Q: The target is a Mur ligase C-terminal domain-containing protein from Bacteroidota: MTHNADSTVYTDFAHAPSKVMATLAAIKEQNSGKHIIACLELHTYSSLSPNFLPQYKNTLNLADKAIVFYSKHASEIKRLETLKDHEIKSAFNRADLVVAKTKEDLETFFGFRLNNTIVVFMSSGNFDNLDIKKLSATIIN

The starting nanobody is: QVQLQESGGGLVQAGGSLRLSCAASGSTEGGRWMTWYRQAPGKQREWVATMVNEDNIDYASSVEGRFTLSRDNAKNTVYLQMNSLKPEDTAVYYCNLFDKSGEYWGQGTQVTVSS

Folding the sequences together gives this model.
């Protein structure tokens, strides 16, 4: 068979650590053999807090590539101190975690078609008004 | 299919420099996410650096300021310039590409830094 494998984009309201892990586990179980990219937005007061952030330890490990969207703008609006990339990576226990800081970063990361790939956007927010429908069309087409 | 070929490894004295290359064949768009990992004997594979694009490059703290990633899109090649090398940098260095067709690994290139 020479046909390209299908790719799928999921969007999910999961943002709490246990919900993130459960969502990825369910997606992996349903999509055996596909490459999984997880993209999680840190948007709530809890998830932007250094004291809470370690609860995300290992929650993204089922994904083949992991991105955390962490907007400095969101921290400034909520008047929280800015987290450093290394703090985020350490909290998730994943050194190769990619930290995206703007929606333009995400547009660059997903600006091409993907084969045999599941992309999961997980957030209680909207990734600073990211046009996920447009990105999904690019990823799938 | 994409194939990755690392090169540029070798033996070098501490304080010296090497430039590793990771050339991707079969893709004219270049790799989207290029990552270097390294693995020393008896240790787990360690992340070194990731390039998503020229404006989004990240380094492990152990190499930041000494190693530099760059890309030549015409040659579909990513370079890891390694300066001020230390014996602790001794490892097999692997490049990893994630692009539209999937995830690929090179075979690795040995870097040995003698004191």
């Amino acid at each position: 068979m020479t046909h390209n494998a299908d790719s799928t984009v999921y969007t999910d309201f999961a943002h709490a650590p246990s919900k993130v892990m459960a969502t990825l586990a369910a997606i992996k179980e349903q999509n055996s053999g596909k490459h999984i990219i997880a993209c999680l937005e840190l948007h709530t007061y809890s998830s932007l807090s250094p004291n809470f952030l370690p609860q995300y330890k290992n929650t993204l490990n089922l994904a083949d590539k992991a991105i955390v969207f962490y907007s400095k703008h969101a921290s400034e609006i909520k008047r929280l101190e800015t987290l450093k990339d290394h703090e985020i990576k350490s909290a998730f226990n994943r050194a190769d975690l990619v930290v995206a800081k703007t929606k333009e970063d995400l547009e660059t990361f997903f600006g091409f078609r993907l084969n045999n790939t599941i992309v999961v956007f997980m957030s209680s927010g909207n990734f600073d008004n990211l046009d996920i429908k447009k990105l999904s069309a690019t990823i799938i087409n | 299919q994409v194939q990755l070929q690392e090169s540029g490894g070798g033996l070098v004295q501490a304080g010296g420099s090497l430039r590793l290359s990771c050339a991707a064949s079969g893709s004219t768009e270049g790799g989207r996410w290029m990552t270097w990992y390294r693995q020393a004997p008896g240790k787990q594979r360690e992340w070194v650096a990731t390039m998503v694009n020229e404006d989004n490059i990240d380094y492990a703290s152990s190499v930041e300021g000494r190693f530099t990633l760059s890309r030549d899109n015409a040659k579909n090649t990513v370079y890891l310039q390694m300066n001020s090398l230390k014996p602790e940098d001794t490892a097999v260095y692997y490049c990893n590409l994630f692009d539209k067709s999937g995830e690929y690994w090179g075979q690795g290139t040995q870097v040995t830094v003698s004191s």

A: Every structure and outcome here is a computed prediction, and none is a laboratory measurement.

Q: Numbering straight along each chain, what happens on changing the binder's aspartate 58 to asparagine and phenylalanine 98 to serine?

A: The mutant is a far poorer predicted binder, with no reliable pose. In the starting design, our baseline, CDR2's Asp58 forms a salt bridge with target Lys89, close to the like-charged Asp85. Phe98, in CDR3, packs against target His35, Ile37, Lys65 and Leu114. Losing either the charge or the ring could be responsible.

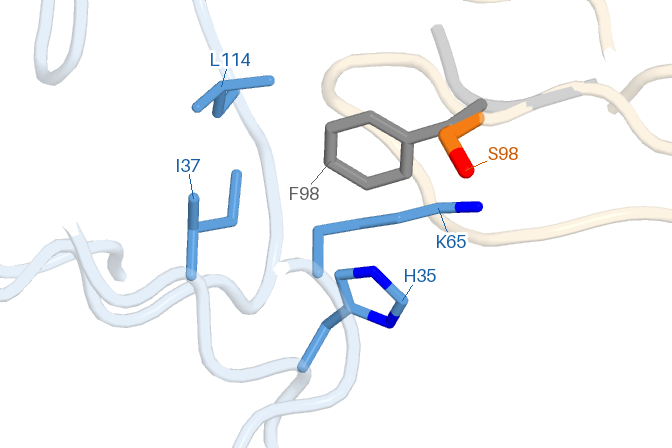
Phenylalanine 98 to serine, overlaid on the baseline pose, with the old side chain gray, the new one orange, and target His35, Ile37, Lys65 and Leu114 blue. Only one of the repeated predictions is pictured each time, with dashes for its possible hydrogen bonds; some don't hold up in repeat predictions, and the text doesn't count them.

Q: What about aspartate 58 to glycine with asparagine 96 to serine?

A: The modelled interaction gets weaker, and the binder's placement is uncertain. Glycine cannot form the salt bridge, and serine may be too short for the hydrogen bond that CDR3's Asn96 makes to target Lys65. The two effects cannot be separated.

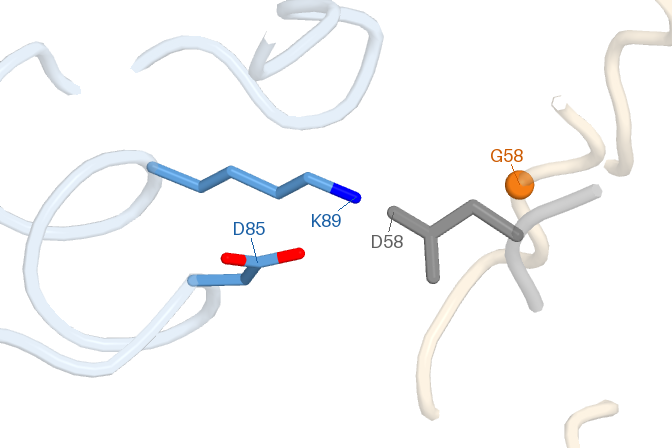
Aspartate 58 to glycine, with target Asp85 and Lys89.

Q: And tryptophan 33 to isoleucine with aspartate 58 to serine?

A: This mutant is predicted to bind much more weakly. Trp33, in CDR1, rests against target Lys65, Ile67 and Phe109, and isoleucine offers much less surface than the indole ring. The salt bridge is removed too, and without a trustworthy pose neither loss can be singled out.

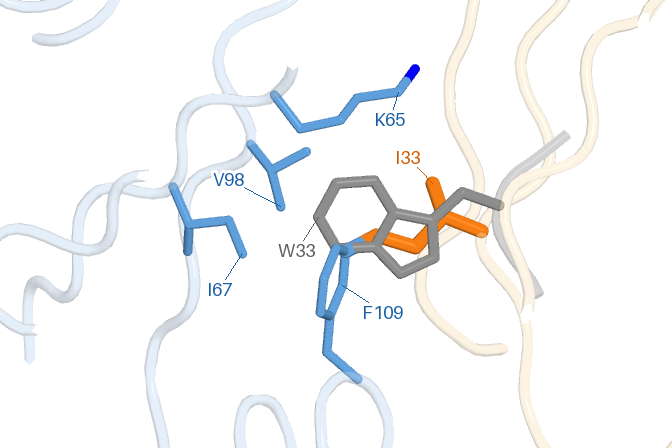
Tryptophan 33 to isoleucine, with target Lys65, Ile67, Val98 and Phe109.

Q: What does aspartate 58 to leucine do alone?

A: It makes a far poorer predicted binder, with no dependable pose. Leucine removes any repulsion from target Asp85 but also gives up the pairing with Lys89. That suggests the aspartate, on balance, helps hold this baseline in place.

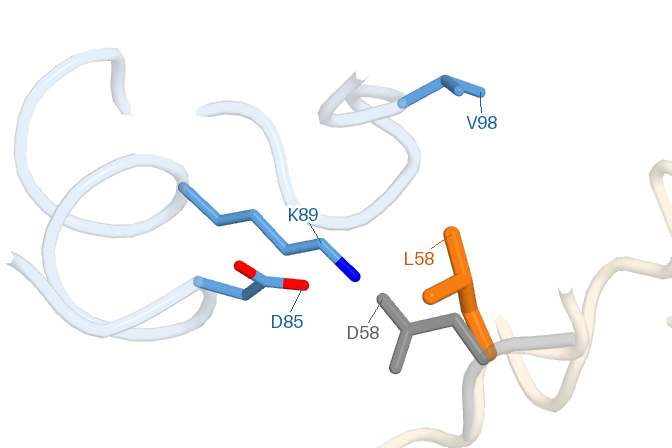
Aspartate 58 to leucine, overlaid on the baseline pose, with target Asp85, Lys89 and Val98.

Q: And arginine 32 to asparagine alone?

A: Predicted binding is about the same, so the baseline stays. Arg32, in CDR1, lies against target Phe112, whereas the shorter asparagine only grazes it. That packing seems to contribute little.

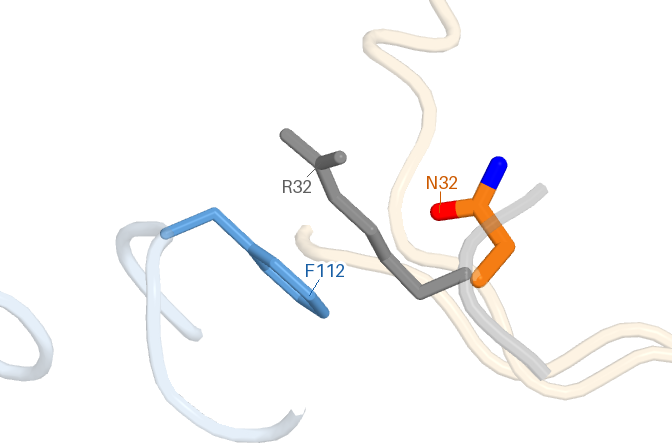
Arginine 32 to asparagine, with target Phe112.

Q: How does arginine 32 to proline fare with aspartate 58 to glutamate?

A: The modelled interaction gets much weaker, and no clear pose emerges. Proline may distort CDR1 beside target Phe112, while glutamate keeps the negative charge but may place it poorly between target Asp85 and Lys89. Both explanations are inferences.

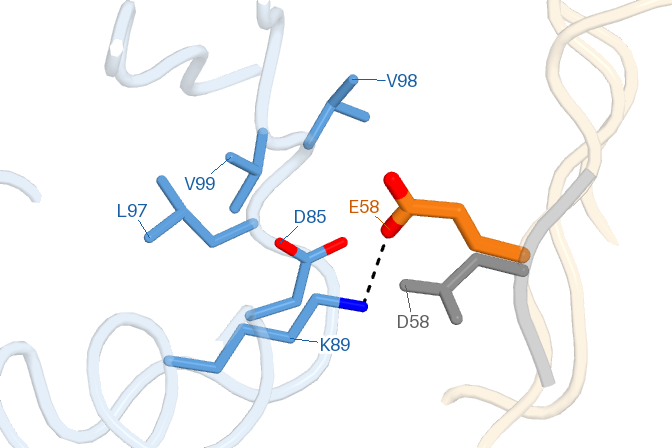
Aspartate 58 to glutamate, with target Asp85, Lys89, Leu97, Val98 and Val99.

Q: What about arginine 32 to leucine with aspartate 58 to leucine?

A: It is predicted to bind far more weakly, again without a reliable pose. Leucine at 32 could in principle pack against target Phe112, but it does not appear to offset the substitution at 58.

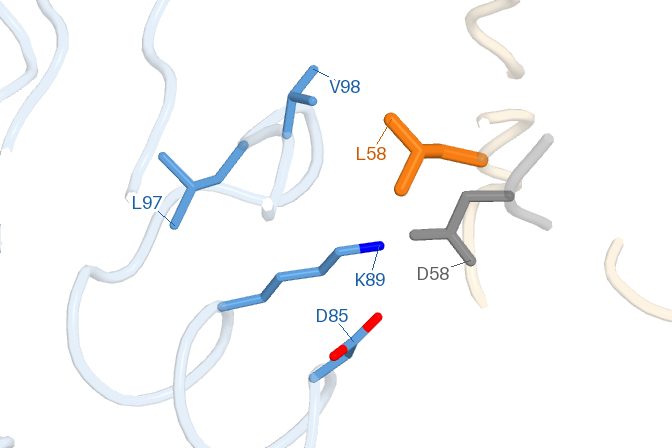
Aspartate 58 to leucine, with target Asp85, Lys89, Leu97 and Val98.

Q: What comes of aspartate 58 to glutamate with phenylalanine 98 to valine?

A: The result is a much poorer predicted binder whose position is uncertain. Valine is hydrophobic but probably too small to span target His35, Ile37, Lys65 and Leu114 as the ring does. The longer acid at 58 may share the blame.

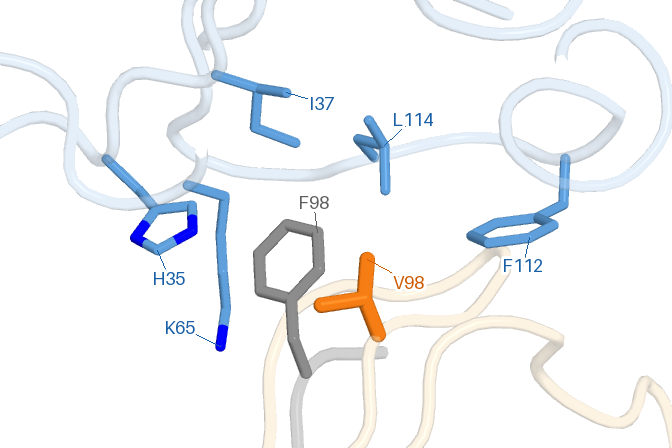
Phenylalanine 98 to valine, with target His35, Ile37, Lys65, Phe112 and Leu114.

Q: And arginine 32 to asparagine with aspartate 58 to leucine?

A: This mutant is a better predicted binder and becomes the baseline. The pose shifts, and Leu58 packs against target Asp105 and Phe109 in place of the old salt bridge. Asn32 only brushes target Phe112, but its neighbour Trp33 now packs there and hydrogen bonds to the backbone of target Phe109. Framework Gln44 gains a hydrogen bond to the backbone of target Asn93. In exchange, the binder's Trp33 leaves target Ile67, Trp47 leaves target Ala95, and Tyr37 loses its hydrogen bond to target Asp96.

Neither substitution helps alone, so the gain belongs to the pair. Perhaps asparagine permits a pose in which leucine reaches a hydrophobic partner, though the contacts do not show why.

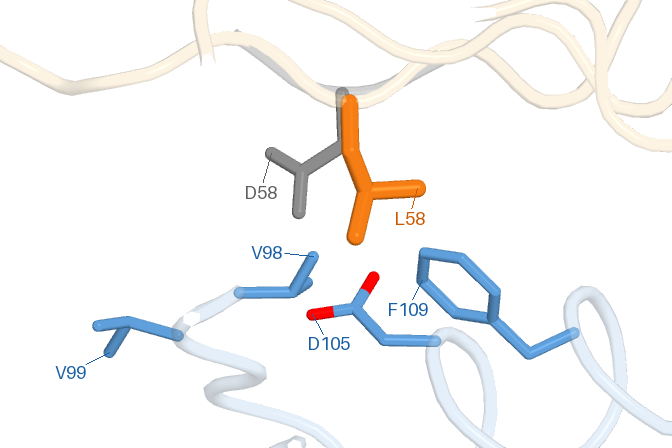
Aspartate 58 to leucine, with the previous binder overlaid on the new pose, beside target Val98, Val99, Asp105 and Phe109.

Q: From there, what about valine 52 to alanine with asparagine 53 to proline?

A: The modelled interaction gets far weaker, with no convincing pose. In CDR2, Val52 rests on target Thr108, while Asn53 has no consistent contact. Alanine may give up that packing, proline may distort the loop, or both.

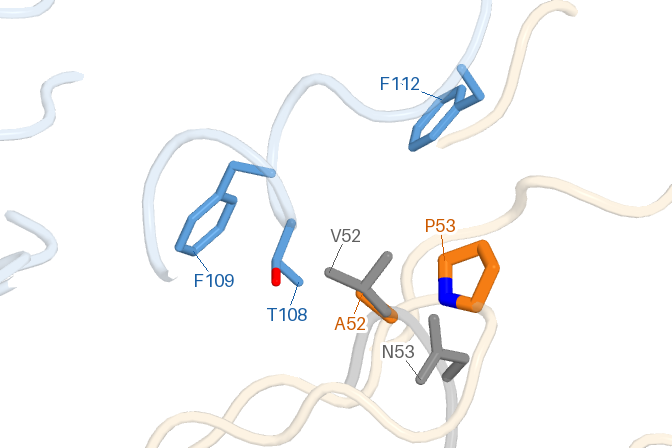
Valine 52 to alanine and asparagine 53 to proline, overlaid on the baseline pose, with target Thr108, Phe109 and Phe112.

Q: How does tryptophan 33 to methionine fare with leucine 58 to valine?

A: It is predicted to bind much more weakly and cannot be placed reliably. Trp33 now contacts target Ile37, Lys65, Phe109, Phe110 and Phe112, besides its hydrogen bond. Methionine has neither the broad ring nor its hydrogen bond donor, and valine may fall short of target Asp105 and Phe109. Either change could matter.

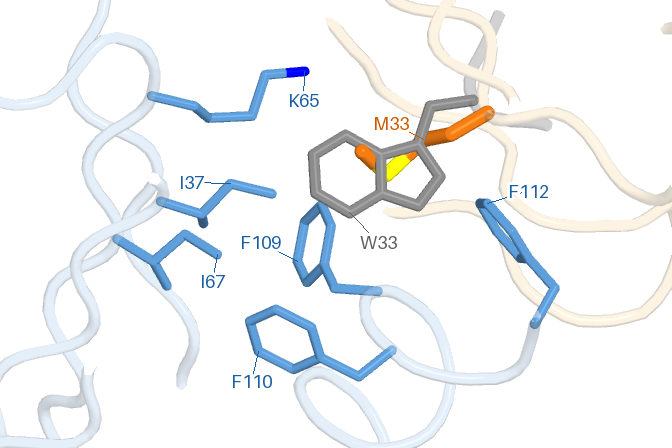
Tryptophan 33 to methionine, with target Ile37, Lys65, Ile67, Phe109, Phe110 and Phe112.

Q: And glycine 31 to isoleucine with leucine 58 to histidine?

A: That gives a far poorer predicted binder in a shifted pose. Gly31, in CDR1, grazes target Phe112, but isoleucine finds no lasting contact. His58 lies against target Val98 and Val99 instead of Asp105 and Phe109. Some starting contacts return, such as Trp33 on target Ile67, while the hydrogen bonds from Trp33 and Gln44 to the target's backbone disappear. The pair seems to undo much of the earlier shift.

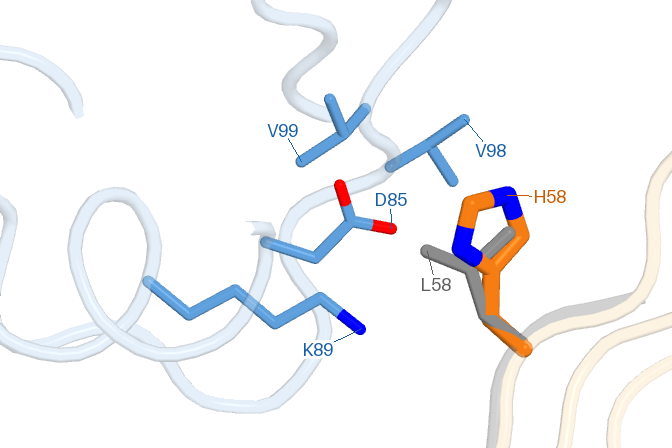
Leucine 58 to histidine, with the previous binder overlaid on the new pose, beside target Asp85, Lys89, Val98 and Val99.

Q: What about valine 52 to leucine with glutamate 103 to aspartate?

A: This mutant is predicted to bind far more tightly, and both substitutions join the baseline. Leu52 keeps target Thr108 and also reaches Phe109. Asp103, in CDR3, retains the salt bridge with target Lys65 and adds packing against His35. Framework Glu46 now meets target Ala95, and Trp47's backbone hydrogen bonds to target Lys89, though the binder's Thr50 leaves target Phe109 and Ser61 loses a hydrogen bond to target Asp85. Fuller hydrophobic packing and a snugger acid may both contribute, but neither is tested alone.

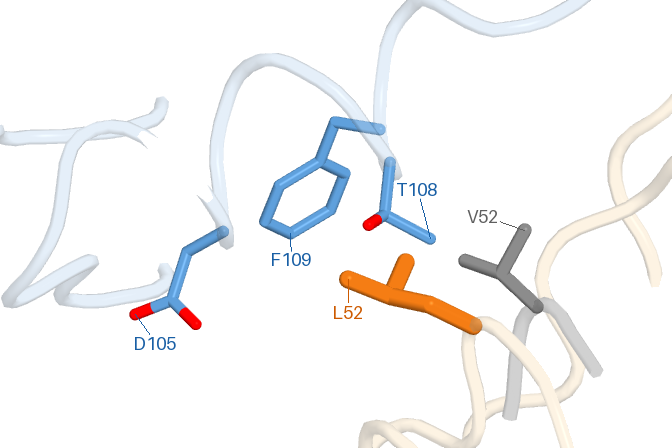
Valine 52 to leucine, with target Asp105, Thr108 and Phe109.

Q: What happens with threonine 28 to isoleucine and phenylalanine 98 to leucine?

A: The modelled interaction gets much weaker, leaving the pose in doubt. Thr28, in CDR1, has no regular contact with the target, so the likelier cause is losing the ring against target His35, Ile37, Lys65 and Leu114. An effect of isoleucine on the loop remains possible.

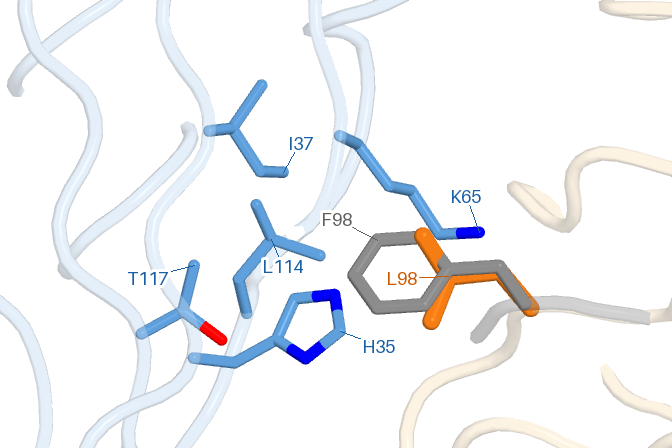
Phenylalanine 98 to leucine, overlaid on the baseline pose, with target His35, Ile37, Lys65, Leu114 and Thr117.

Q: And leucine 58 to aspartate, restoring the starting residue?

A: It is a far poorer predicted binder. The salt bridge with target Lys89 returns, along with the nearby like charge of Asp85, and the pose shifts. The binder's Tyr37 regains its hydrogen bond to target Asp96. Trp33 picks up target Ile67 and Val98 but loses Phe110, Phe112 and its hydrogen bond to Phe109. Aspartate appears to favor the earlier pose at the expense of this aromatic patch.

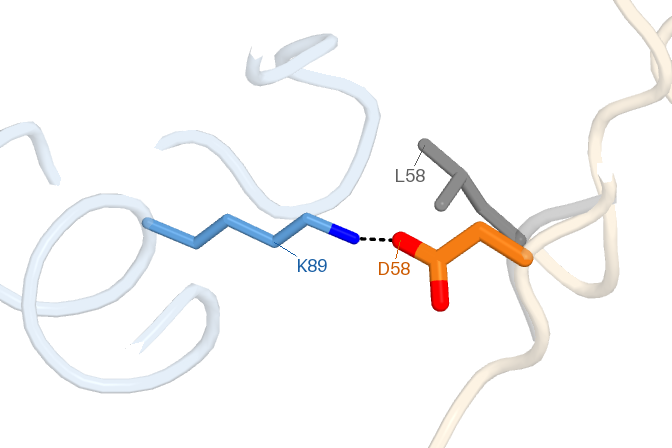
Leucine 58 to aspartate, with the previous binder overlaid on the new pose, beside target Lys89.

Q: What does asparagine 53 to isoleucine do?

A: The modelled interaction gets stronger, making this the baseline. Asn53 only skims target Thr108, whereas Ile53 packs against Thr108, Gly111 and Phe112, probably covering more nonpolar surface. Elsewhere, the binder's Trp47, Glu54 and Lys100 gain packing against target Leu97, Thr108 and Leu114 respectively, while Lys100 loses its backbone-to-backbone hydrogen bond with target Asn115.

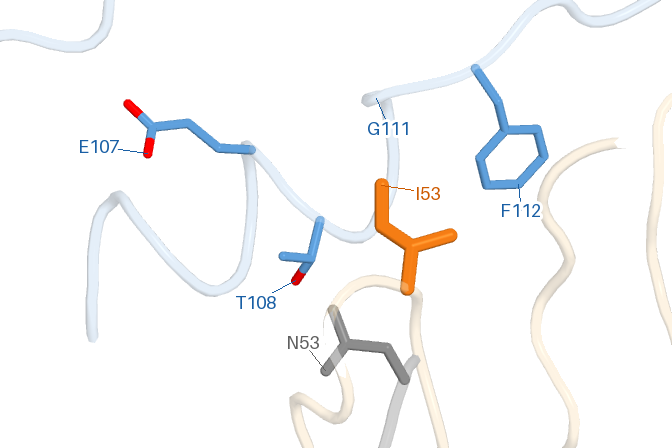
Asparagine 53 to isoleucine, with target Glu107, Thr108, Gly111 and Phe112.

Q: And asparagine 96 to aspartate?

A: Predicted binding is essentially unchanged, so the baseline keeps Asn96. The hydrogen bond to target Lys65 becomes a salt bridge, and Lys100 regains its backbone pairing with target Asn115, but the binder's Glu54 comes near the like charge of target Glu104. These may cancel, or a second acid may add little where Asp103 already pairs with that lysine.

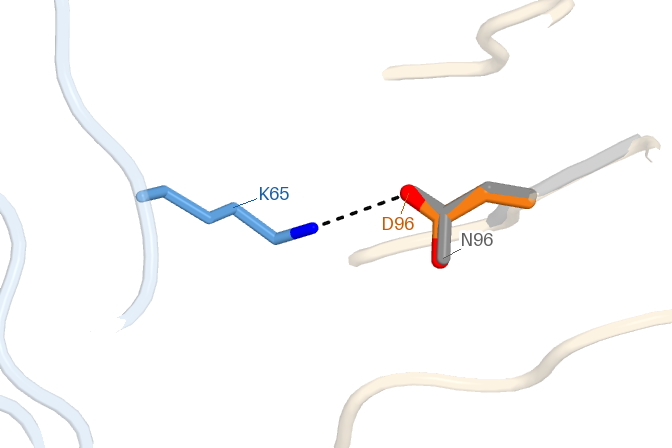
Asparagine 96 to aspartate, with target Lys65.

Q: Which design comes out best overall?

A: The one combining arginine 32 to asparagine, valine 52 to leucine, asparagine 53 to isoleucine, aspartate 58 to leucine and glutamate 103 to aspartate. It is a far better predicted binder than the start, with a confidently modelled interface: QVQLQESGGGLVQAGGSLRLSCAASGSTEGGNWMTWYRQAPGKQREWVATMLIEDNILYASSVEGRFTLSRDNAKNTVYLQMNSLKPEDTAVYYCNLFDKSGDYWGQGTQVTVSS

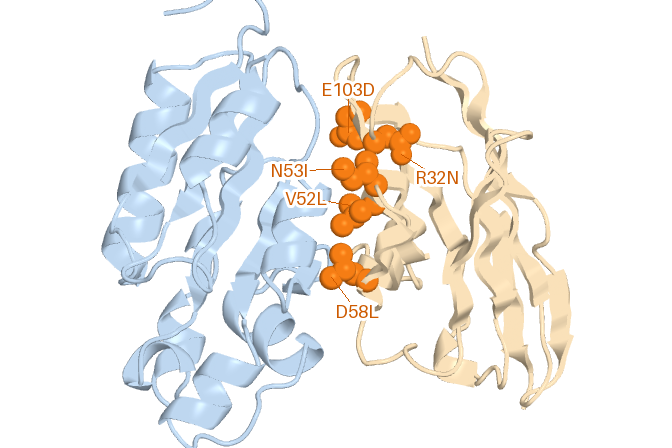
The whole final complex, with the target pale blue, the binder pale orange and the side chains that differ from the start as orange spheres.

Q: What does this target want from a binder?

A: The predictions favor hydrophobic cover over the target's stretch from Thr108 to Phe112, supplied by the binder's Trp33 and sizeable aliphatic side chains at 52, 53 and 58. Leucine at 58 depends on context, helping only in designs with asparagine at 32. They also favor phenylalanine at 98 against target His35, Ile37, Lys65 and Leu114, with an acid at 103 and asparagine or aspartate at 96 to meet Lys65. Framework Gln44, Arg45 and Trp47 add hydrogen bonds to the target's loop from Asn93 to Asp96.

They disfavor returning to aspartate at 58 once the pose has shifted, despite its salt bridge. Smaller side chains at 33, 52 or 98 and proline at 32 or 53 also look best avoided, although each appears only alongside another substitution.